# Substitutions in a minibinder against a Planococcaceae competence transcription factor

Our target is a competence transcription factor from Planococcaceae: MENYDDNLLDRSVLFVENYFEKDKKSEITTKDGVFYSRHSVLTLIDKTCMMFASTYEGRVKATRHNLKQHKKTTLLISEDGLAAYPTKSPDHPDCVWIFNHHYRLETIAPNRTRIFFDEFKVSTEVNVSIGILQKQRSRMYEMIYYYSNVREKHKS

Our starting minibinder is: SAEKRYKRLIKEFMEMRRNRSASESDESYIRKIRKIMDEIRELLDAGEFDAEDQEVANALLRKMERVIRELEA

Folding the sequences together gives this model.
């Protein structure tokens, strides 16, 4: 069990969720293992955004404006594709942030889906339908594509 | 200790949620969740937690209530 308090989220992160101890407010599952942080999920995300000259709220506001994603807004943290989507409203205690990796989905029950990160031999179950996860993943890719095209237009 | 017992209960819930058998009925699963909730409530009632630990434990109870509500819906 390793401490993530001074670390920022990066490409190794598969998903992040709430944890429920005073000195372990978030659990970070990565390709290299499971870590804990004293910081909340949104605090970790916000601190990571600040390393790219932004904030969580600023990035959400931009995507709401540009892509009309008004609820469960997807998040691009860095231009090289560090991105994630929430499975529920970010203030929901059961919200999980799924990061941009290859994975497959299997329905367990109408409102329960298992996510398989086969490359890393990690899986987890989330309390949302497969349709919600498919929609959120699609919105995350649309966001990544949108900002990639904006950057290409301004290179010349 | 109360803190050690609480940490065990969190782990039990998180592992139970992640490793739930596909054959387990919602009713059986809800009963297991409620048993953990009752044990957390006993720890809170014993008065051995400071205010921050109480807030964190109450947040977990609210998450567990939401899980049950979603299963019963």
């Amino acid at each position: 069990m390793e401490n993530y308090d001074d670390n920022l989220l990066d490409r190794s992160v598969l998903f992040v969720e709430n944890y429920f101890e005073k000195d372990k407010k978030s659990e970070i599952t990565t390709k290299d293992g499971v870590f804990y942080s004293r910081h909340s999920v949104l605090t970790l995300i916000d601190k990571t955004c600040m390393m790219f000259a932004s904030t969580y709220e600023g990035r959400v506001k931009a995507t709401r404006h540009n892509l009309k994603q008004h609820k469960k807004t997807t998040l691009l943290i860095s231009e090289d594709g560090l991105a994630a989507y929430p499975t529920k409203s970010p203030d929901h205690p059961d919200c999980v942030w799924i990061f941009n990796h290859h994975y497959r989905l299997e329905t367990i029950a109408p409102n329960r889906t298992r996510i398989f990160f086969d490359e890393f031999k990690v899986s987890t179950e989330v309390n949302v339908s497969i349709g919600i996860l498919q929609k959120q993943r699609s919105r995350m890719y649309e966001m990544i594509y949108y900002y990639s095209n904006v950057r290409e237009k301004h290179k010349s | 200790s109360a803190e050690k017992r609480y940490k065990r209960l969190i782990k039990e819930f998180m592992e139970m949620r992640r490793n739930r058998s596909a054959s387990e009925s919602d009713e059986s699963y809800i009963r297991k969740i409620r048993k953990i909730m009752d044990e957390i409530r006993e720890l809170l009632d014993a008065g051995e937690f400071d205010a921050e630990d109480q807030e964190v434990a109450n947040a977990l109870l609210r998450k567990m209530e939401r899980v049950i509500r979603e299963l019963e819906a």

Every structure and effect we discuss is computed rather than measured, so real binding may differ.

1. We begin with I10Y in the binder's first helix and V56T in its third, and the predicted effect is negative. One substitution adds an aromatic ring, and the other trades a methyl group for a hydroxyl. Neither this candidate nor the starting design is placed reliably on the target, so contacts cannot explain the difference. The starting design remains our baseline, the best so far.

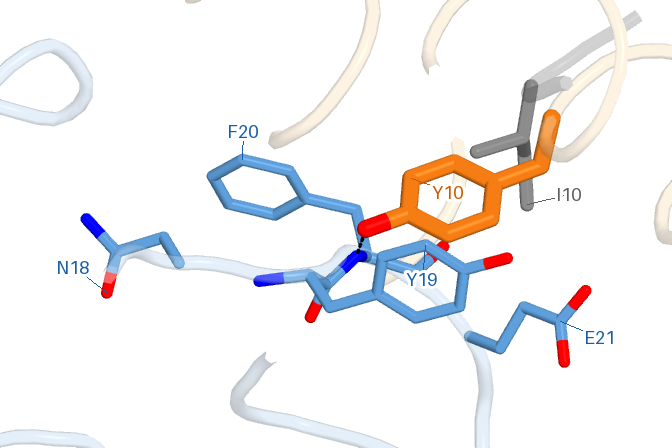
I10Y near target Tyr19, Phe20 and Glu21, with the old side chain in gray, the new one in orange and target residues in blue. Here and below, any dashes link polar atoms that lie close in one sampled model; only those that persist from model to model count as bonds in the text.

2. E52K and K63L, both in the third helix, leave predicted affinity about unchanged. The first reverses a charge, and the second replaces a charged side chain with a hydrophobic one. We still cannot say where the binder sits, and we keep neither.

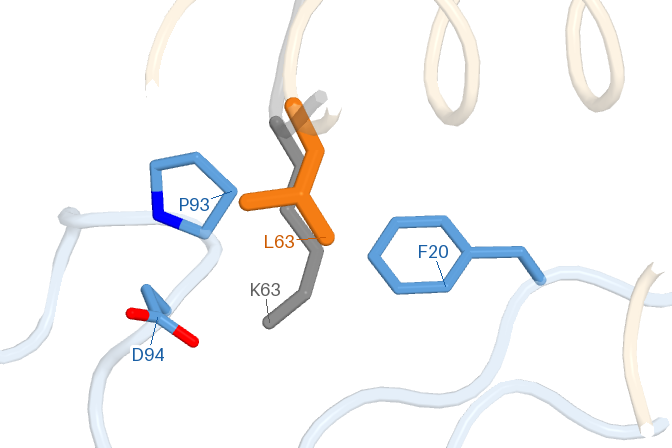
K63L with target Phe20, Pro93 and Asp94.

3. Pairing K7R in the first helix with K63F scores about level with the baseline. This time there are contacts to describe: binder Arg7 lies against target Glu21, and binder Phe63 against target Phe20, Pro93 and Asp94. They bring no clear advantage, so the baseline stays.

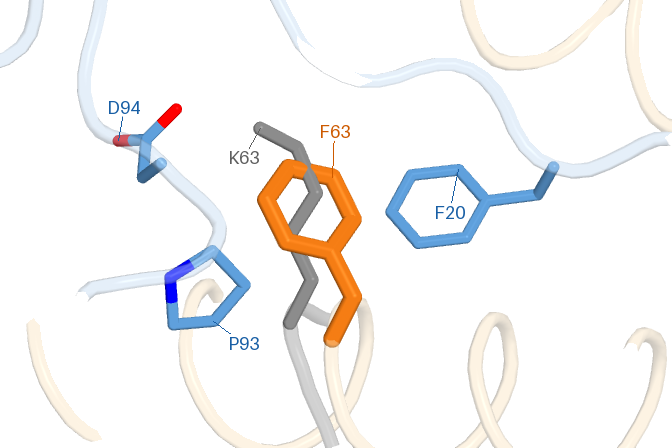
K63F beside target Phe20, Pro93 and Asp94.

4. With M14R in the first helix and K63L in the third, predicted affinity increases. Where the baseline's placement is uncertain, binder Arg14 now rests on target Tyr19 and forms a salt bridge with target Glu27. Binder Leu63 meets target Phe20, Pro93 and Asp94, where the phenylalanine and proline rings plausibly suit a hydrophobic partner. We cannot divide the credit, and both substitutions enter the new baseline.

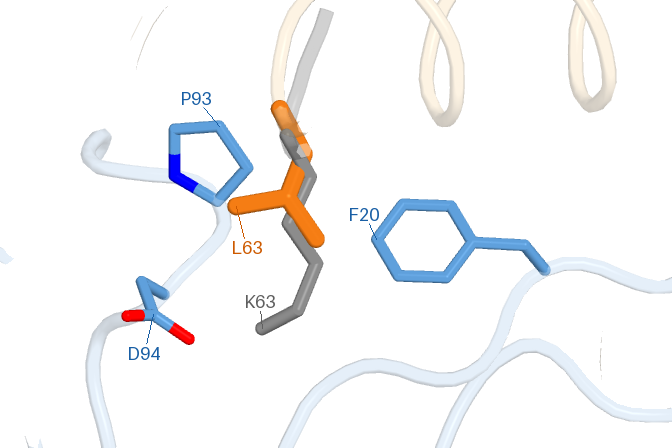
K63L shown with Phe20, Pro93 and Asp94 of the target.

5. E52K together with A59V is predicted to weaken binding. In the baseline's third helix, Glu52 touches target Lys22 and Ala59 touches target Phe20. The candidate has no dependable placement. Its new lysine might repel Lys22, or the branched valine might crowd Phe20. We discard both.

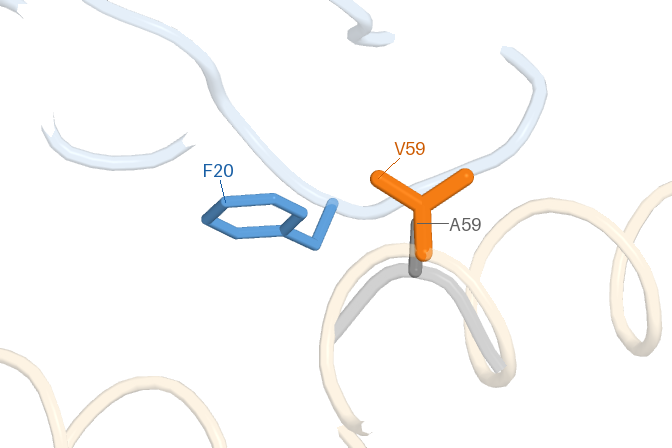
A59V next to target Phe20.

6. The candidate carrying R14M and V56T scores below the baseline, and its position on the target becomes uncertain. Methionine cannot reproduce the salt bridge from binder Arg14 to target Glu27, while threonine adds polarity where binder Val56 meets target Phe20 and Glu21. Either could matter here, and the baseline holds.

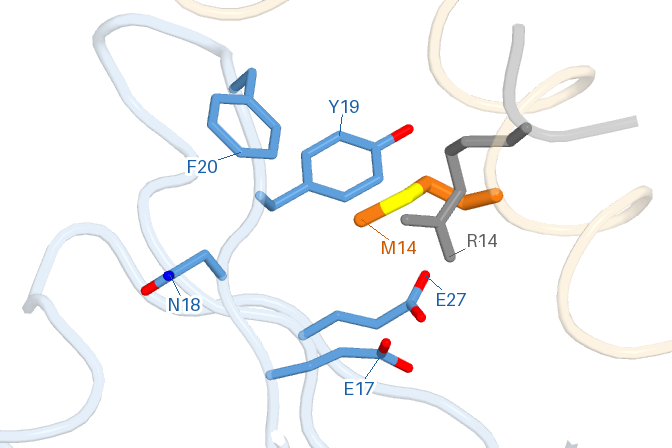
R14M among target residues including Tyr19, Phe20 and Glu27.

7. For L60D with L63K, the predicted effect is strongly negative. Both leucines lie in the binder's third helix and touch target Phe20, with Leu63 also reaching target Pro93 and Asp94. With charges in their place, no reliable arrangement emerges. Burying charged groups against a nonpolar ring is costly, which is a likely explanation. We retain the leucines.

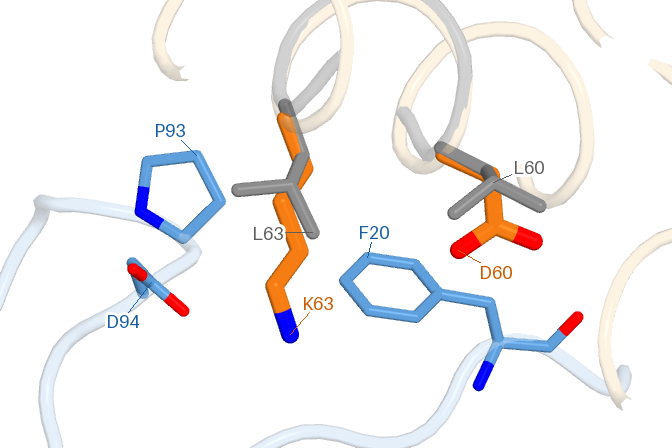
L63K and L60D overlaid on the baseline's pose, with target Phe20, Pro93 and Asp94.

8. Next come Y6F and L60I, and predicted affinity decreases sharply. In the baseline's first helix, Tyr6 hydrogen bonds to the backbone of target Phe20, and phenylalanine lacks the hydroxyl to do that. Isoleucine is as hydrophobic as binder Leu60 but branches closer to the backbone, so it may fit Phe20 less well. The candidate's placement is too uncertain to check either idea, and we keep neither substitution.

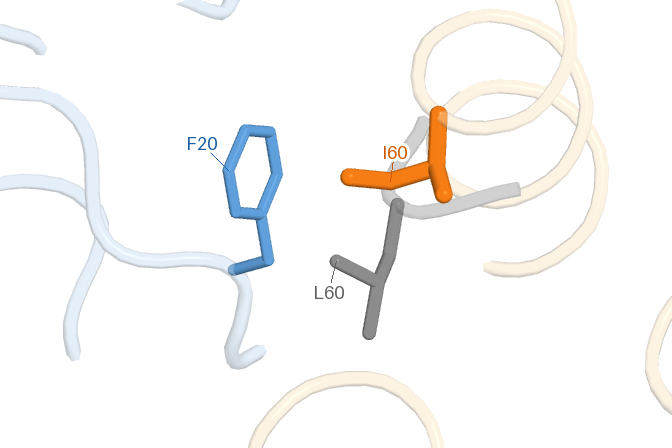
L60I beside Phe20 of the target.

9. Combining D50E with L60E scores far below the baseline. Binder Asp50, in a loop, forms a salt bridge with target Lys22, and glutamate preserves its charge on a longer side chain. At binder position 60, glutamate puts a charge where leucine covers target Phe20. That looks the more disruptive change, but we have no trustworthy placement to confirm it. The baseline stands.

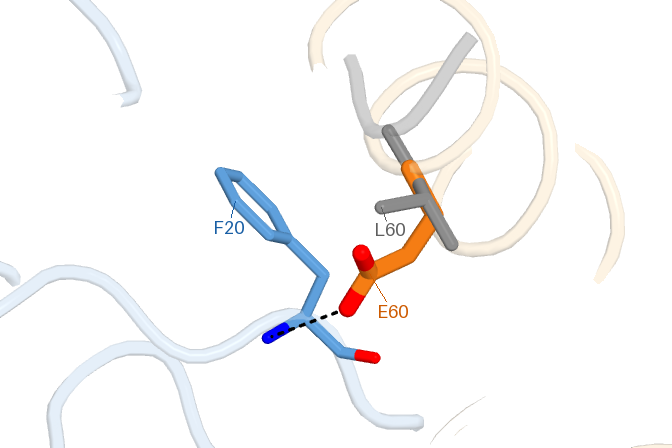
L60E with target Phe20.

10. K7R and R17Y, both in the first helix, have a negative predicted effect. In the baseline, binder Lys7 leans on target Glu21, and binder Arg17 forms a salt bridge with target Asp94. Tyrosine cannot supply that positive charge, which may contribute, although the new contacts are unresolved. We set this candidate aside.

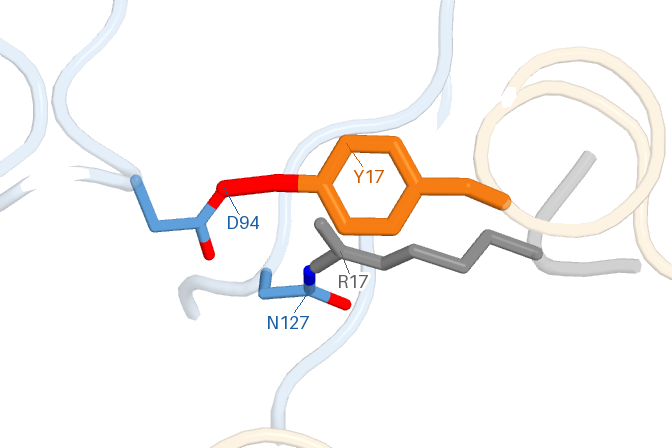
R17Y near target Asp94 and Asn127.

11. When K7R is paired with L63F, the predicted effect is roughly neutral. Binder Arg7 keeps the contact with target Glu21 and adds a salt bridge to it. Binder Phe63 touches the same target residues as leucine, but binder Ala59 loses contact with target Phe20. Position 63 seems to accept either hydrophobic side chain, though a gain and a loss could be cancelling. The baseline is unchanged.

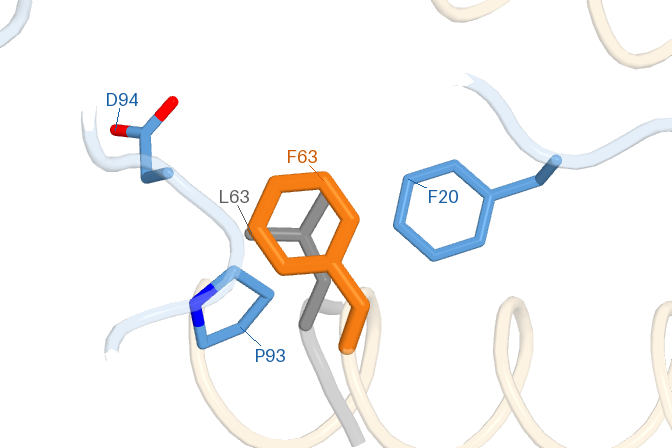
L63F against target Phe20, Pro93 and Asp94.

12. I10Y and V56T, applied to the present baseline, are predicted to strengthen binding greatly. Binder Ile10 touches target Tyr19 and Glu21; Tyr10 keeps both contacts, reaches target Phe20 and hydrogen bonds to its backbone. Binder Thr56 has the same partners as valine. Binder Arg14 gains a hydrogen bond to target Tyr19, while it and binder Arg18 lose their salt bridges to target Glu27. We carry both substitutions forward. Notice that this same pair scores below the starting design in candidate 1. Perhaps it helps only once Arg14 and Leu63 are there to settle the binder in place.

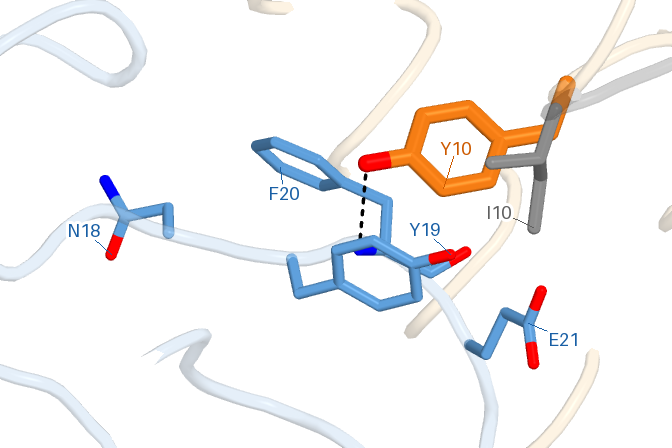
I10Y alongside target Asn18, Tyr19, Phe20 and Glu21.

13. Predicted affinity decreases with R17E and D53A. Binder Glu17 puts a negative charge near target Asp94, where arginine makes a salt bridge. In the third helix, Ala53 only grazes target Lys22, giving up aspartate's salt bridge. A backbone hydrogen bond with target Arg112 passes from binder Arg20 to Glu17, and binder Glu3 and Arg14 gain salt bridges to target Lys22 and Glu27, respectively. These apparently fail to compensate, and we keep the baseline.

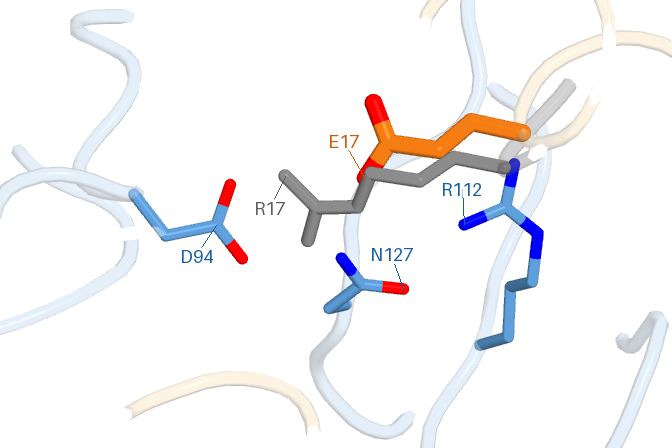
R17E with target Asp94, Arg112 and Asn127.

14. The candidate with Y10L and R66W scores far below the baseline. Binder Leu10 still touches target Tyr19, Phe20 and Glu21, but makes no hydrogen bond to the backbone there. In the third helix, binder Arg66 lies across target His92 and Pro93, whereas tryptophan reaches only His92. Binder Arg14 also trades its hydrogen bond to target Tyr19 for a salt bridge to target Glu27. Any of these losses could contribute, and neither substitution stays.

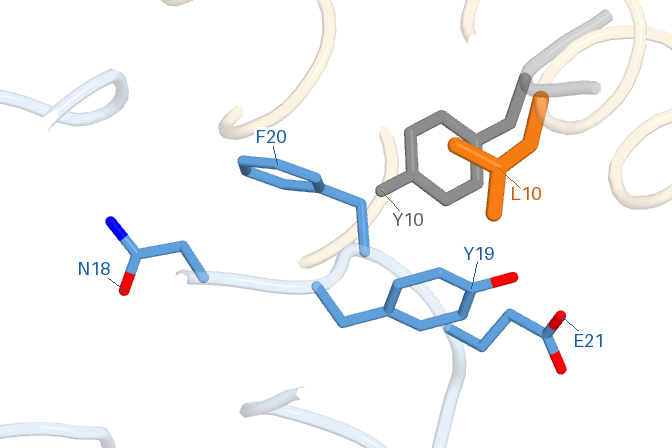
Y10L near target Tyr19, Phe20 and Glu21.

15. Y10Q plus R66K is predicted to weaken binding substantially. Binder Gln10 preserves the hydrogen bond to target Phe20 but loses touch with target Glu21, while binder Lys66 keeps arginine's partners. Binder Arg14 makes the same trade as in the previous candidate, and binder Asp53 loses its salt bridge to target Lys22. The hydrogen bond alone seems insufficient at position 10. We stay with the baseline.

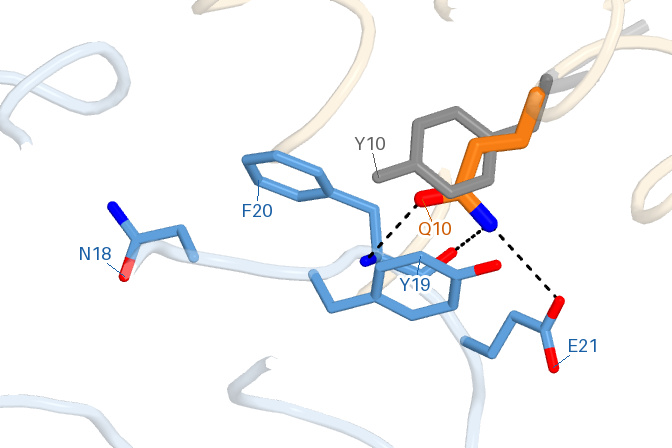
Y10Q beside target Tyr19, Phe20 and Glu21.

16. With L60N and R66M, the predicted effect is negative. Binder Asn60 still meets target Phe20, and binder Met66 still meets target His92 and Pro93. Binder Arg14 and Arg18 even regain salt bridges to target Glu27, so the contacts do not explain the decline. Polar asparagine may simply suit the Phe20 ring less well than leucine. We drop both substitutions.

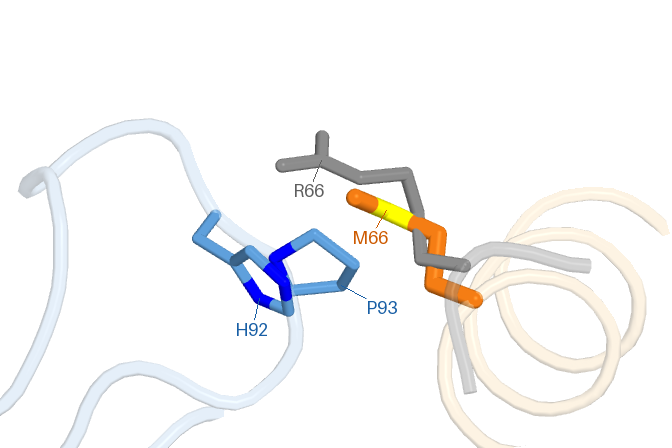
R66M with target His92 and Pro93.

17. Y10N and T56V bring a large decrease in predicted affinity. Binder Asn10 hydrogen bonds to the backbone of target Phe20 but loses tyrosine's packing, while binder Val56 keeps threonine's partners. Binder Arg14 again trades its hydrogen bond for the bridge to target Glu27, and the bridge from binder Asp53 to target Lys22 disappears. Taken with the leucine and glutamine candidates, this suggests that position 10 benefits from a broad ring and a hydrogen bond donor together, though each comparison includes a second substitution. The baseline remains.

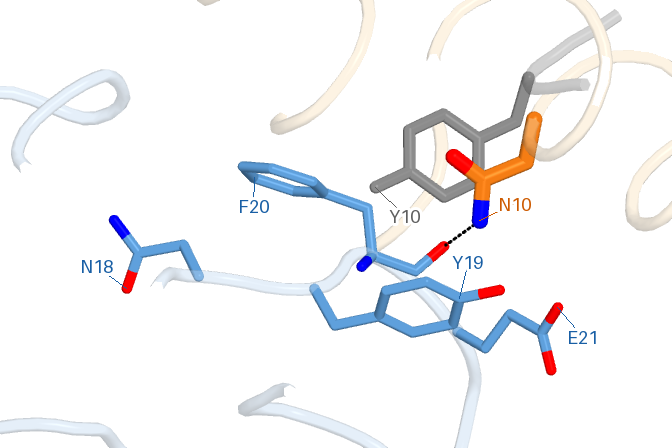
Y10N shown with target Tyr19, Phe20 and Glu21.

18. The candidate with E3Y and E70D scores above the baseline. Early in the first helix, binder Glu3 has no consistent partner, whereas Tyr3 rests on target Lys22 and hydrogen bonds to its backbone. Late in the third, the shorter Asp70 preserves glutamate's salt bridge to target Lys88 and hydrogen bond to target His92. Binder Arg14 gains a salt bridge to target Glu21, and binder Asp50 loses its bridge to Lys22. The tyrosine plausibly extends the interface, but the gain belongs to the pair, and we keep both.

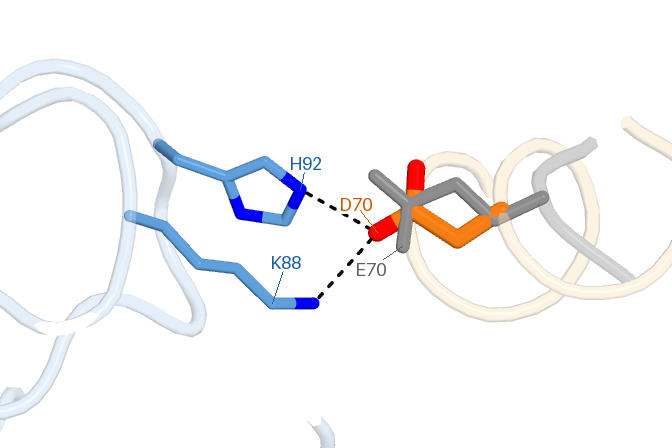
E70D near target Lys88 and His92.

Candidate 18 is our best design overall. It carries E3Y, I10Y, M14R, V56T, K63L and E70D, scores far above the start and has a confidently predicted interface.

Its sequence is: SAYKRYKRLYKEFREMRRNRSASESDESYIRKIRKIMDEIRELLDAGEFDAEDQETANALLRLMERVIRDLEA

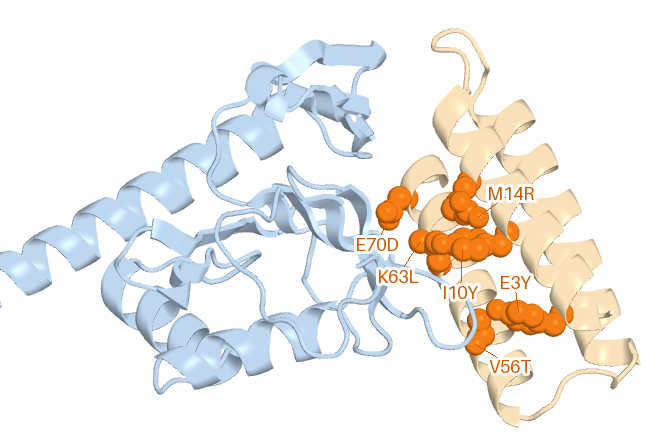
The whole final complex, with the target in pale blue, the binder in pale orange and side chains that differ from the start as orange spheres.

So what does this target want from a binder? The predictions favor two helices gathered around target Tyr19 through Lys22, with Phe20 at the center. On the binder's first helix, they favor tyrosines at positions 3, 6 and 10, each hydrogen bonding to the target backbone, and Arg14 against target Tyr19 and Glu21. On the third, they favor a mostly hydrophobic surface for Phe20: a small Ala59, leucine at 60, and leucine or possibly phenylalanine at 63. Binder Thr56 borders that surface, where valine makes the same contacts.

Around this center, the predictions favor complementary charges, with binder Arg17 facing target Asp94, binder Asp53 facing target Lys22, and an acidic residue at binder position 70 facing target Lys88 and His92. Binder Arg66 adds a long side chain across target His92 and Pro93.

Since the substitutions come in pairs, what to avoid at any one binder position is an inference. The predictions disfavor charge, polarity or altered branching at 60, more bulk at 59, and a positive charge at 52. They also disfavor losing the salt bridges at 17 and 53, the hydroxyl at 6, or either the ring or the hydrogen bond at 10.